The starting design is an antibody Fv that lies across a mostly helical surface of uteroglobin, from a laurasiatherian mammal.

Target sequence: MKLTIAIVLVTLTLFCRPASTEVCPSLLYVLGNLIAGTPSSFEATLEPFSPDEDMKEATSQLKTLVDTLSPKAKDSMLELMMKIIQSPECA

Starting design: VH: EVQLQQSGPGLVKPSQTLSLTCAISGDSIDKFFAIRNWIRQSPSRGLEWLGRTIYLGRFMNDYAVSVKSRITINPDTSKNQFSLQLNSVTPEDTAVYYCARLLFEQPDPKFILAIDVWGQGTMVTVSS VL: QAVVTQPASVSGSPGQSITISCTGTSSDIGRSTYISWYQQHPGKAPKLIIYEVSKRPSGISYRFSGSKSGNTASLTISGLQAEDEANYYCSSGAFTGSFGGGTKVTVL

The two are predicted to dock like this:
């Protein structure tokens, strides 16, 4: 990678860091639908990010696996989400 | 279009339980990621968030530390309502109580996250 | 909990512009996108007038504008009118109803 390209990439990462509050709501919305939503409601949360066919297939397979988790496991994940919602990084 | 209608007594004796109900019209309490709050306001403390219930396939509750030992929020899907119970009240609990919707929706590409609808308020006085 | 600070009162004459500040830390204000402003007339419930720092809900006059610089968010009311006399509250945080102490606006 040319030195100029490396400097641009480093500069972008230093100045383009998202604020934690901006990223947290979108991730929580996707995660909540992954754990406790329907396949269609989960897929709808991804549409604003314009996933390609491989991304859609991968996330569909992930949703299928998560839907096989026990009710207790899903409840534990939802309780962790509530703690994340209350954290200073998301508040 | 979306409205929150409050009901409940305005006078409560010390050590008793404060109970209020918020009825929702034009919206559903069990819509995925529906967030409903109770907030109170007094001259000395201003607006104070008390707690919320969040629908994530089931209702998940979250309470302010200051009232956590005394508060219960109960959603009721059959009536499209949610209630506040605050136990063991003192005169310091005298306030106007509001229910409120925290709108959490995913418009393209950003999320809207704001308290956009408030109930009309209920003045609750705690005195002998 | 996050603490945001507002002046107790601000006054102005009809037709003037006034600005209400809401100051906090970098985590509470500086890096937050979720800053809202509420207007409350006496005896009424609060009403959302600004969300996401600077956005107006439908039905809110363009005379209300919001901005943020450093660790201070600001609400500006231009063309001040008698009906703008109210209390104004800022809030910060994505999910937490953390509110400023409120600012009483008086129209002289």
């Amino acid at each position: 990678m040319k030195l100029t390209i490396a400097i641009v990439l480093v500069t972008l990462t230093l100045f383009c860091r998202p604020a934690s509050t901006e990223v947290c709501p979108s991730l929580l919305y996707v995660l909540g639908n992954l754990i406790a939503g329907t396949p269609s409601s989960f897929e709808a949360t991804l549409e604003p990010f314009s996933p390609d066919e491989d991304m859609k297939e991968a996330t569909s397979q992930l949703k299928t696996l998560v839907d096989t988790l026990s009710p207790k496991a899903k409840d534990s994940m939802l309780e962790l989400m509530m703690k994340i919602i209350q954290s200073p990084e998301c508040a | 279009e979306v409205q929150l209608q409050q009901s409940g007594p305005g006078l409560v004796k010390p050590s008793q339980t404060l109970s209020l109900t918020c009825a929702i019209s034009g919206d559903s309490i069990d819509k995925f990621f529906a967030i409903r709050n109770w907030i109170r306001q007094s001259p000395s403390r201003g607006l104070e968030w008390l707690g919320r219930t969040i629908y994530l396939g089931r209702f998940m509750n979250d309470y302010a530390v200051s009232v956590k030992s005394r508060i219960t929020i109960n959603p009721d899907t059959s009536k499209n309502q949610f209630s506040l119970q605050l136990n063991s009240v003192t005169p310091e609990d005298t306030a106007v109580y509001y229910c409120a919707r925290l709108l959490f929706e995913q418009p393209d590409p950003k999320f809207i996250l704001a308290i956009d609808v408030w109930g009309q308020g209920t003045m609750v006085t705690v005195s002998s | 909990q996050a603490v945001v600070t507002q002046p107790a009162s601000v006054s102005g004459s009809p037709g003037q512009s006034i600005t209400i500040s809401c100051t906090g830390t970098s985590s509470d204000i500086g890096r937050s996108t979720y800053i809202s402003w509420y207007q409350q007339h006496p005896g009424k419930a609060p009403k959302l007038i600004i969300y996401e720092v600077s956005k107006r809900p439908s039905g809110i006059s363009y005379r209300f504008s919001g901005s943020k610089s450093g660790n201070t968010a600001s609400l500006t009311i231009s063309g001040l009118q008698a009906e703008d006399e109210a209390n104004y509250y800022c809030s910060s945080g994505a999910f937490t109803g953390s509110f400023g102490g409120g600012t009483k606006v008086t129209v002289l």

All structures and binding effects here are computed, and only experiments could confirm them. Numbering runs sequentially along each chain; antibody residues are marked heavy or light, and unmarked residues belong to the target.

In CDR-H1, heavy Phe32 and heavy Phe33 cover the target between Leu28 and Gly37. CDR-H2 rests on the helix bearing Leu78 and Met82, where heavy Arg58 forms salt bridges with Asp75 and Glu79. CDR-H3 gathers around Tyr29, while the light chain meets Thr21, Glu22, Pro25, Leu28 and Ile85. Each mutant is made from and compared with the working design, the best so far.

Changing heavy phenylalanine 32 to leucine in CDR-H1 is predicted to improve binding. The ring lies against Gly32, Asn33, Ala36 and Gly37, whereas leucine keeps only Asn33 and Ala36. A smaller hydrophobic side chain may fit this patch more comfortably, though the contacts alone do not explain the gain. This mutant becomes the working design.

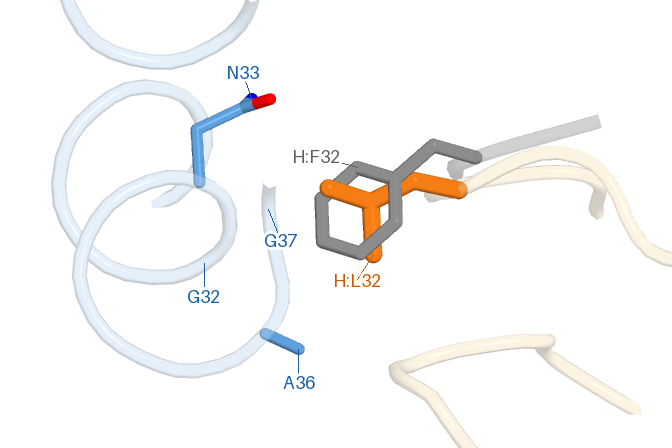
Heavy phenylalanine 32 to leucine beside target Gly32, Asn33, Ala36 and Gly37, with the old side chain gray, the new one orange and the target blue. Here and below, any dashes link polar atoms that lie close in one sampled model; a bond that most other predictions lack is treated as absent in the text.

Heavy glutamine 106 to glutamate in CDR-H3, with light threonine 33 to isoleucine in CDR-L1, leaves predicted binding about the same. Glutamate stays on Tyr29 but loses Pro48 and Thr45, including a hydrogen bond to the Thr45 backbone. Isoleucine keeps Glu22, while a backbone hydrogen bond with Thr21 disappears. A new bond from light Arg31 to the Pro88 backbone may compensate. Neither substitution is kept.

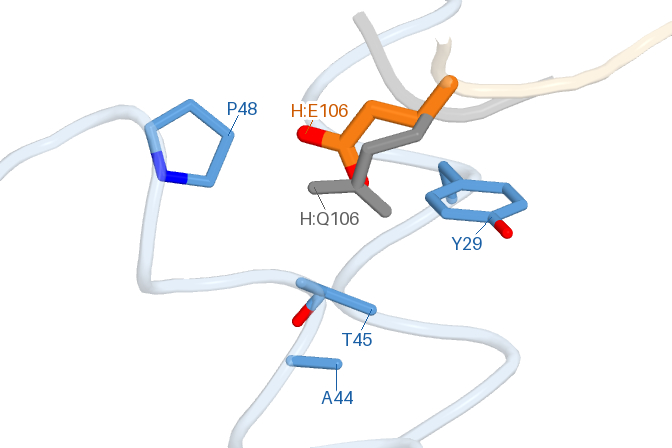
Heavy glutamine 106 to glutamate, with target Tyr29, Ala44, Thr45 and Pro48.

With heavy arginine 58 to glycine in CDR-H2, the modelled interaction gets weaker. The salt bridges to Asp75 and Glu79 vanish, and the antibody adopts a different pose in which the glycine only grazes Tyr29. This suggests that pairing with the two acidic residues helps orient the antibody. The arginine stays.

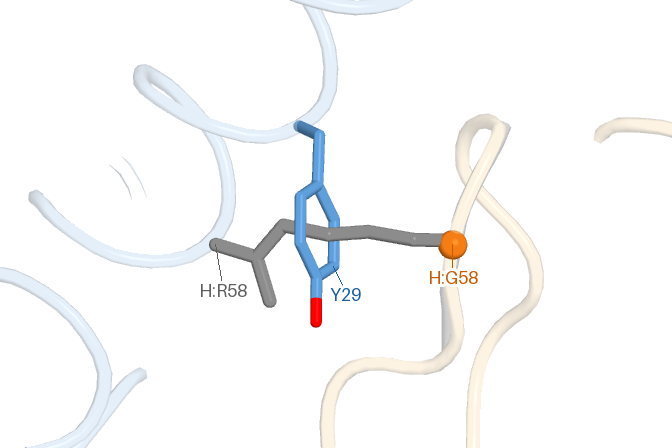
Heavy arginine 58 to glycine near target Tyr29, with the old binder laid onto the new pose.

Combining light tyrosine 34 to serine in CDR-L1 with light phenylalanine 95 to valine in CDR-L3 is predicted to impair binding severely. In the working design, the tyrosine lies on Glu22 and Pro25, and the phenylalanine on Leu28 and Ile85. The mutant cannot be placed reliably on the target and is discarded. The shorter side chains probably cannot cover the same surface, but their separate effects are unknown.

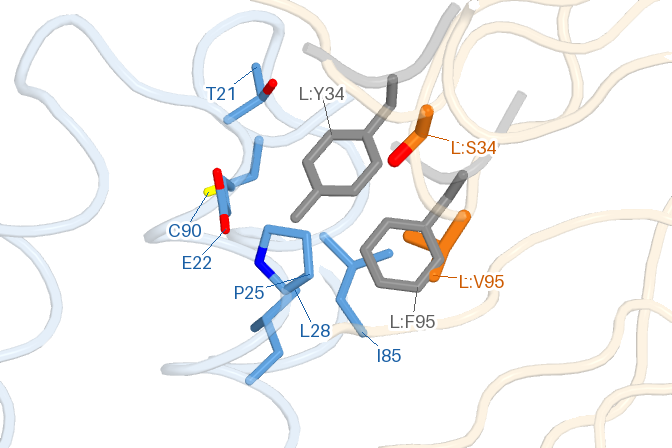
Light tyrosine 34 to serine and light phenylalanine 95 to valine, with target Glu22, Pro25, Leu28 and Ile85.

When heavy aspartate 108 to glycine in CDR-H3 accompanies light threonine 96 to arginine in CDR-L3, the modelled interaction gets stronger. The aspartate only brushes Pro48, and glycine has no lasting contact. Arginine reaches Ala91, whereas threonine has no regular partner. Meanwhile, heavy Gln106 releases Thr45 and heavy Leu113 leaves Pro25. The added reach, the more positive charge or a more flexible loop could each contribute. Both substitutions enter the working design.

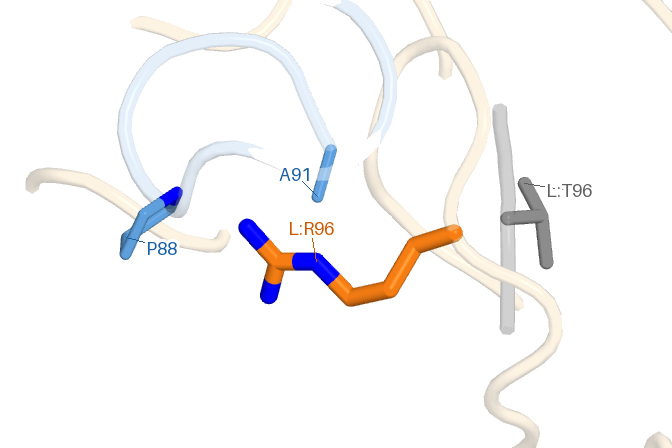
Light threonine 96 to arginine, with target Pro88 and Ala91.

On its own, light phenylalanine 95 to leucine is predicted to impair binding. Leucine still meets Leu28 and Ile85, but contacts shift elsewhere: heavy Leu32 loses Ala36, heavy Phe33 loses Met81 and light Tyr34 loses Thr21, while heavy Arg58 and heavy Phe104 gain some packing. The broad ring may seat the whole interface better, and it is retained.

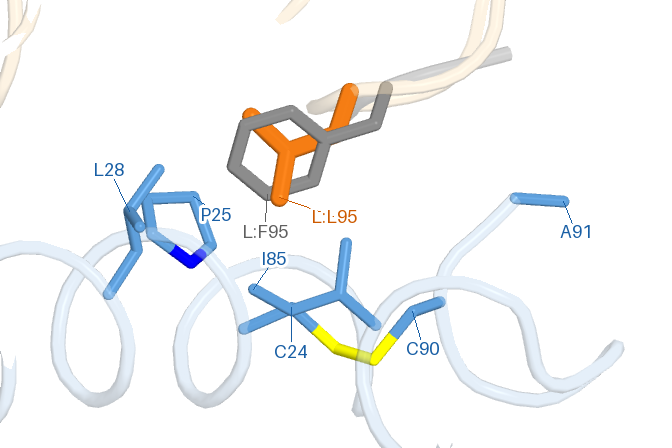
Light phenylalanine 95 to leucine among target Pro25, Leu28, Ile85 and Cys90.

Two CDR-H2 substitutions, heavy arginine 52 to glutamine and heavy leucine 56 to methionine, weaken the modelled interaction. Glutamine gives up a marginal contact with Ile85, while methionine keeps Leu78 and adds Leu28. Despite further gains elsewhere, heavy Leu32, heavy Phe33 and light Arg96 lose Ala36, Met81 and Ala91, respectively. The new packing seems not to repay these losses, and the pair is dropped.

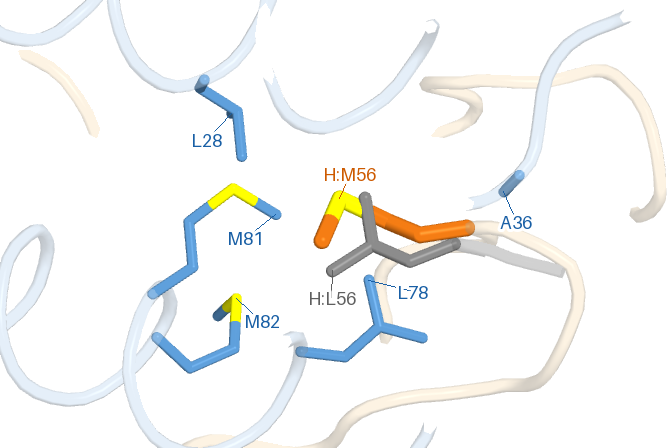
Heavy leucine 56 to methionine, with target Leu28, Leu78, Met81 and Met82.

Heavy leucine 32 to aspartate, together with heavy phenylalanine 104 to asparagine in CDR-H3, is predicted to impair binding greatly. The leucine normally touches Asn33 and Ala36, and the phenylalanine sits against Pro25 and Tyr29. No dependable binding arrangement emerges for the mutant, which is set aside. Charged and polar groups are costly to bury, which could matter at either site.

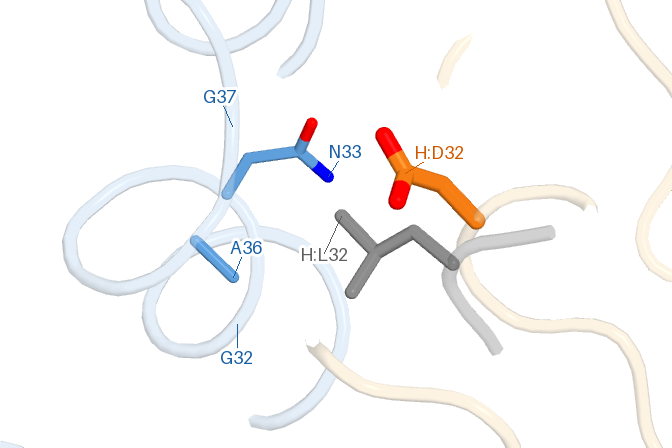
Heavy leucine 32 to aspartate, with target Gly32, Asn33, Ala36 and Gly37.

Pairing heavy leucine 32 to histidine with heavy arginine 58 to tyrosine makes the modelled interaction much weaker. The antibody's position on the target becomes uncertain. Histidine is a more polar partner for Asn33 and Ala36, and neutral tyrosine cannot form salt bridges with Asp75 and Glu79. The lost charge plausibly contributes, as with glycine at that position. The working design is unchanged.

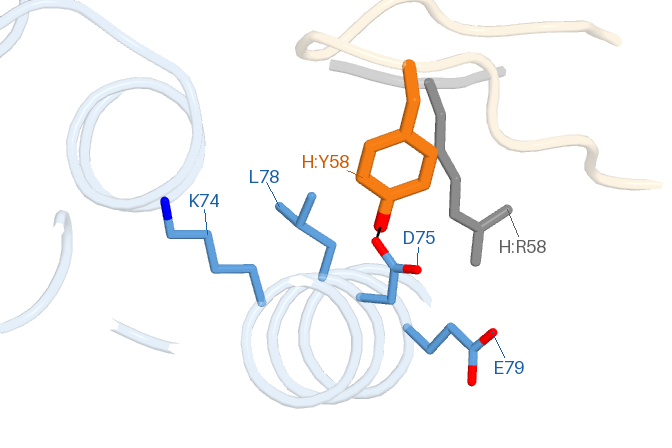
Heavy arginine 58 to tyrosine, with target Lys74, Asp75, Leu78 and Glu79.

In CDR-H3, heavy phenylalanine 111 to valine and heavy leucine 113 to isoleucine are together predicted to improve binding. Valine preserves the ring's contacts with Pro25, Ser26 and Tyr29, and isoleucine settles against Pro25, which leucine only skims. Heavy Gln106 regains its hydrogen bond to the Thr45 backbone and heavy Pro109 meets Pro48, although light Tyr34 loses Thr21. The two beta-branched side chains may let the loop fit more closely. Both are carried forward.

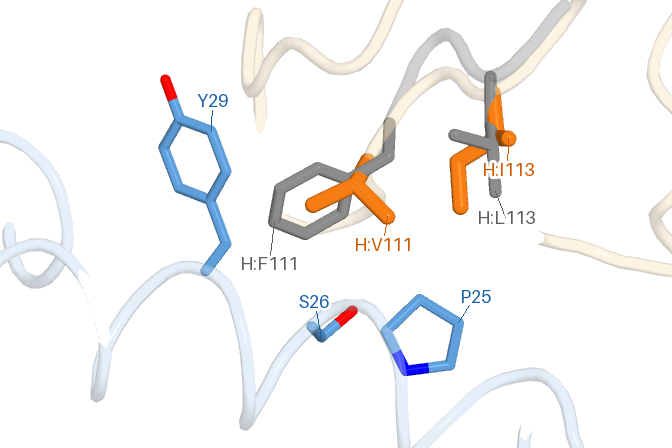
Heavy phenylalanine 111 to valine and heavy leucine 113 to isoleucine, with target Pro25, Ser26 and Tyr29.

Heavy asparagine 61 to arginine in CDR-H2 makes little difference to predicted binding. Asparagine has faint contact with Met82 and Gln86, and arginine with Met82 alone, as might be expected at the rim of an interface. The substitution is not adopted.

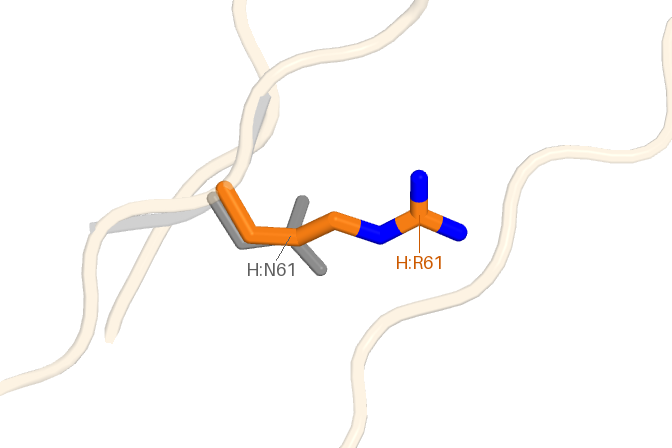
Heavy asparagine 61 to arginine, with no target residue near enough to be drawn.

After heavy methionine 60 to leucine in CDR-H2 and heavy phenylalanine 104 to leucine, the modelled interaction gets far weaker. Heavy Leu60 keeps Leu78 and Met82 but loses Glu79, and heavy Leu104 keeps Tyr29 but loses Pro25. Heavy Phe33 also parts from Met81. Both sites remain hydrophobic, so reach and shape appear to matter at one or both. The mutant is rejected.

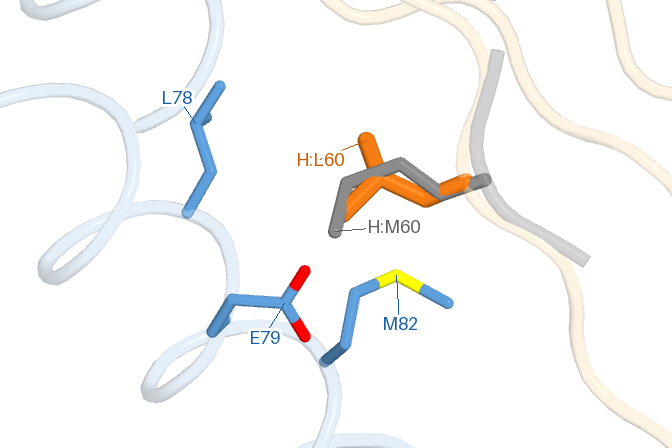
Heavy methionine 60 to leucine, with target Leu78, Glu79 and Met82.

Reverting heavy leucine 32 to phenylalanine while changing heavy leucine 56 to phenylalanine is predicted to impair binding. Heavy Phe32 regains Gly32, and heavy Phe56 adds Met81 and Ile85 to Leu78 and Met82. However, heavy Phe33 loses Leu28 and heavy Phe104 loses Pro25, so the extra bulk may displace neighboring rings. The result agrees with the earlier preference for heavy Leu32 but does not isolate the other substitution. Both leucines remain.

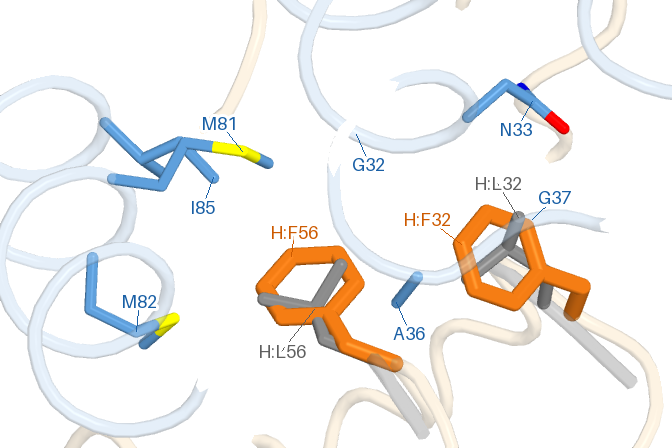
Heavy leucine 32 to phenylalanine and heavy leucine 56 to phenylalanine, with target Gly32, Asn33, Ala36, Met81, Met82 and Ile85.

With heavy asparagine 61 to phenylalanine and, in CDR-H3, heavy lysine 110 to leucine, the modelled interaction holds about steady. Before and after, the first position just brushes Met82 and Gln86, and the second Glu22 and Ser26. Heavy Ile54 gains contact with Ile85 without evident net benefit, and neither substitution is taken up.

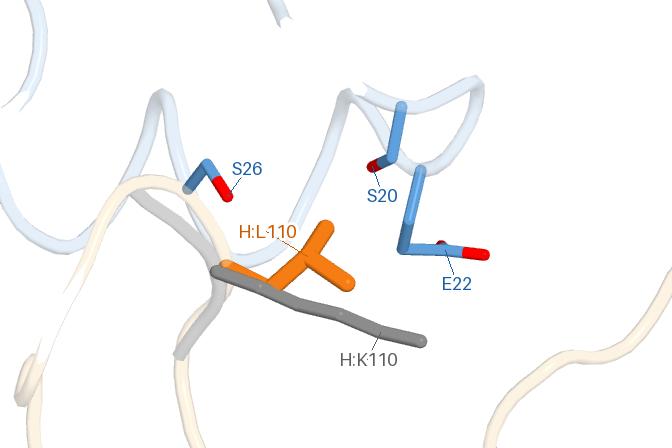
Heavy lysine 110 to leucine, with target Ser20, Glu22 and Ser26.

The single substitution of heavy phenylalanine 33 to glycine in CDR-H1 is predicted to impair binding sharply. The ring spans Leu28, Tyr29, Gly32 and Met81, while glycine makes no sustained contact, and heavy Phe104 also slips off Pro25. Removing the ring probably leaves a gap in the hydrophobic center of the interface. The phenylalanine is kept.

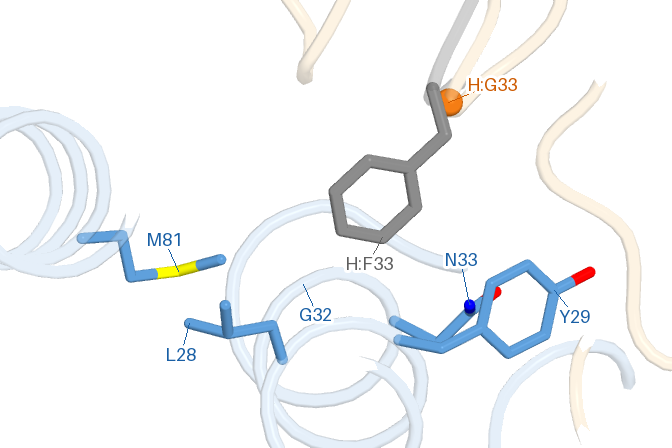
Heavy phenylalanine 33 to glycine, with target Leu28, Tyr29, Gly32, Asn33 and Met81.

Changing light serine 32 to asparagine in CDR-L1 leaves predicted binding essentially unaltered. Both small polar side chains scarcely reach Thr21, which suggests a peripheral role. Heavy Leu56 loses Leu78 at no apparent cost, and the working design stands.

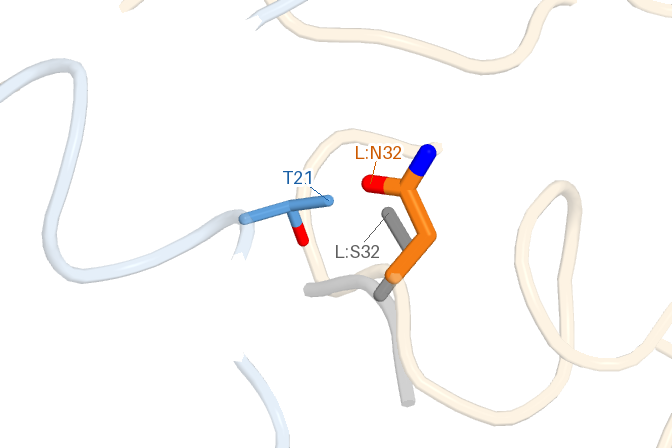
Light serine 32 to asparagine beside target Thr21.

Heavy leucine 56 to glycine plus light phenylalanine 95 to leucine greatly weakens the modelled interaction. The original leucine covers Leu78 and Met82, and the ring covers Pro25, Leu28 and Ile85. The mutant has no well-defined placement and is discarded. The light substitution is already unfavorable alone in an earlier working design, and removing the heavy side chain probably adds to the damage.

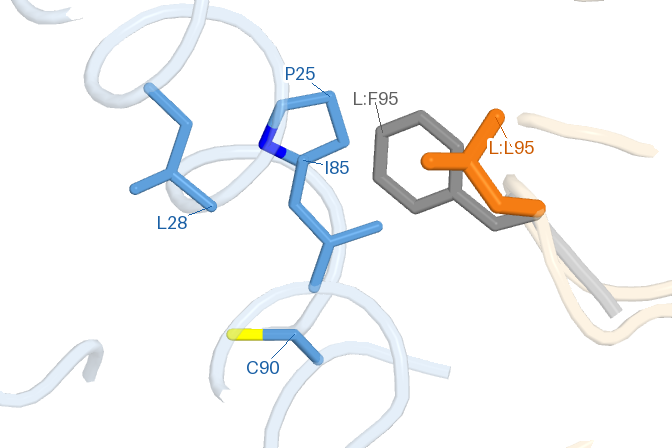
Light phenylalanine 95 to leucine, with target Pro25, Leu28, Ile85 and Cys90.

Together, heavy phenylalanine 104 to isoleucine and heavy glycine 108 to tyrosine are predicted to impair binding by a wide margin. Isoleucine holds Tyr29 but loses Pro25, as leucine does at this position. Tyrosine leans on Pro48, which glycine hardly reaches, while heavy Pro109 loses that contact. Heavy Phe33 also loses Leu28, and light Phe95 loses Pro25. Either the missing ring or the new bulk could be responsible, and neither substitution is kept.

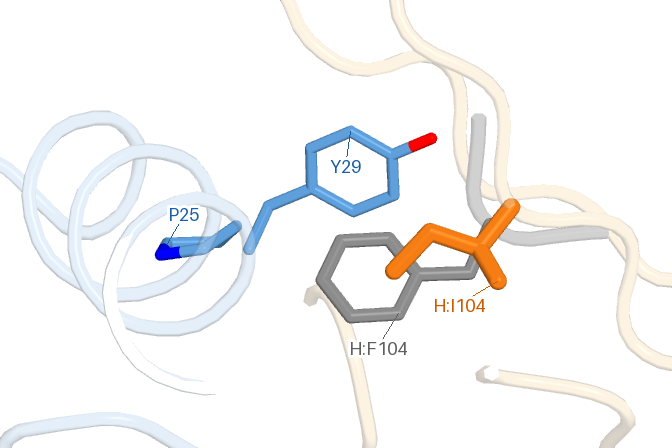
Heavy phenylalanine 104 to isoleucine, with target Pro25 and Tyr29.

The best design overall carries heavy phenylalanine 32 to leucine, heavy aspartate 108 to glycine, heavy phenylalanine 111 to valine, heavy leucine 113 to isoleucine and light threonine 96 to arginine. It is predicted to bind far better than the starting design, with moderate confidence in the modelled interface.

Final design: VH: EVQLQQSGPGLVKPSQTLSLTCAISGDSIDKLFAIRNWIRQSPSRGLEWLGRTIYLGRFMNDYAVSVKSRITINPDTSKNQFSLQLNSVTPEDTAVYYCARLLFEQPGPKVIIAIDVWGQGTMVTVSS VL: QAVVTQPASVSGSPGQSITISCTGTSSDIGRSTYISWYQQHPGKAPKLIIYEVSKRPSGISYRFSGSKSGNTASLTISGLQAEDEANYYCSSGAFRGSFGGGTKVTVL

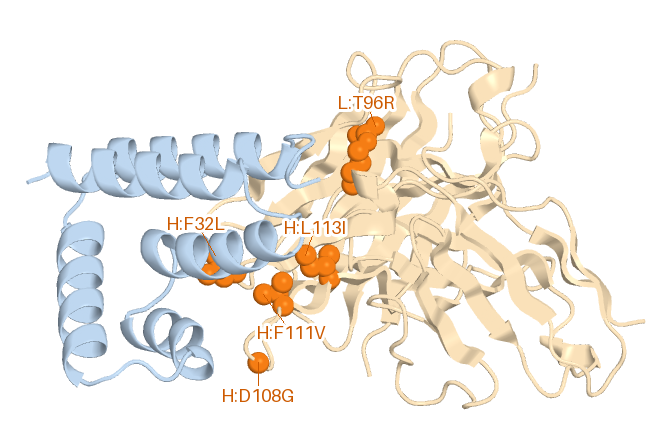
The final complex, with the target pale blue, the binder pale orange and the side chains that differ from the start as orange spheres.

Against this target, the predictions favor aromatic rings on the hydrophobic surface formed by Pro25, Leu28, Tyr29, Met81 and Ile85, and a positive charge facing Asp75 and Glu79. Single substitutions support heavy Phe33, light Phe95 and heavy Arg58 in these roles. Heavy Phe104 probably belongs with them, since every mutant lacking it fares far worse, although each carries a second substitution.

Around this core, the predictions favor aliphatic side chains. The clearest case is heavy Leu32 against Asn33 and Ala36. Evidence from pairs supports heavy Leu56 and heavy Met60 on Leu78 and Met82, heavy Val111 with heavy Ile113 at Pro25, and also heavy Gly108 combined with light Arg96, which reaches Ala91. The substitutions tried at heavy positions 61 and 110 and light position 32 make little difference. The changes to avoid are shrinking the central rings, removing the salt bridges and, less certainly, placing polar groups at hydrophobic contacts or adding bulk that gains local contacts at the expense of the core.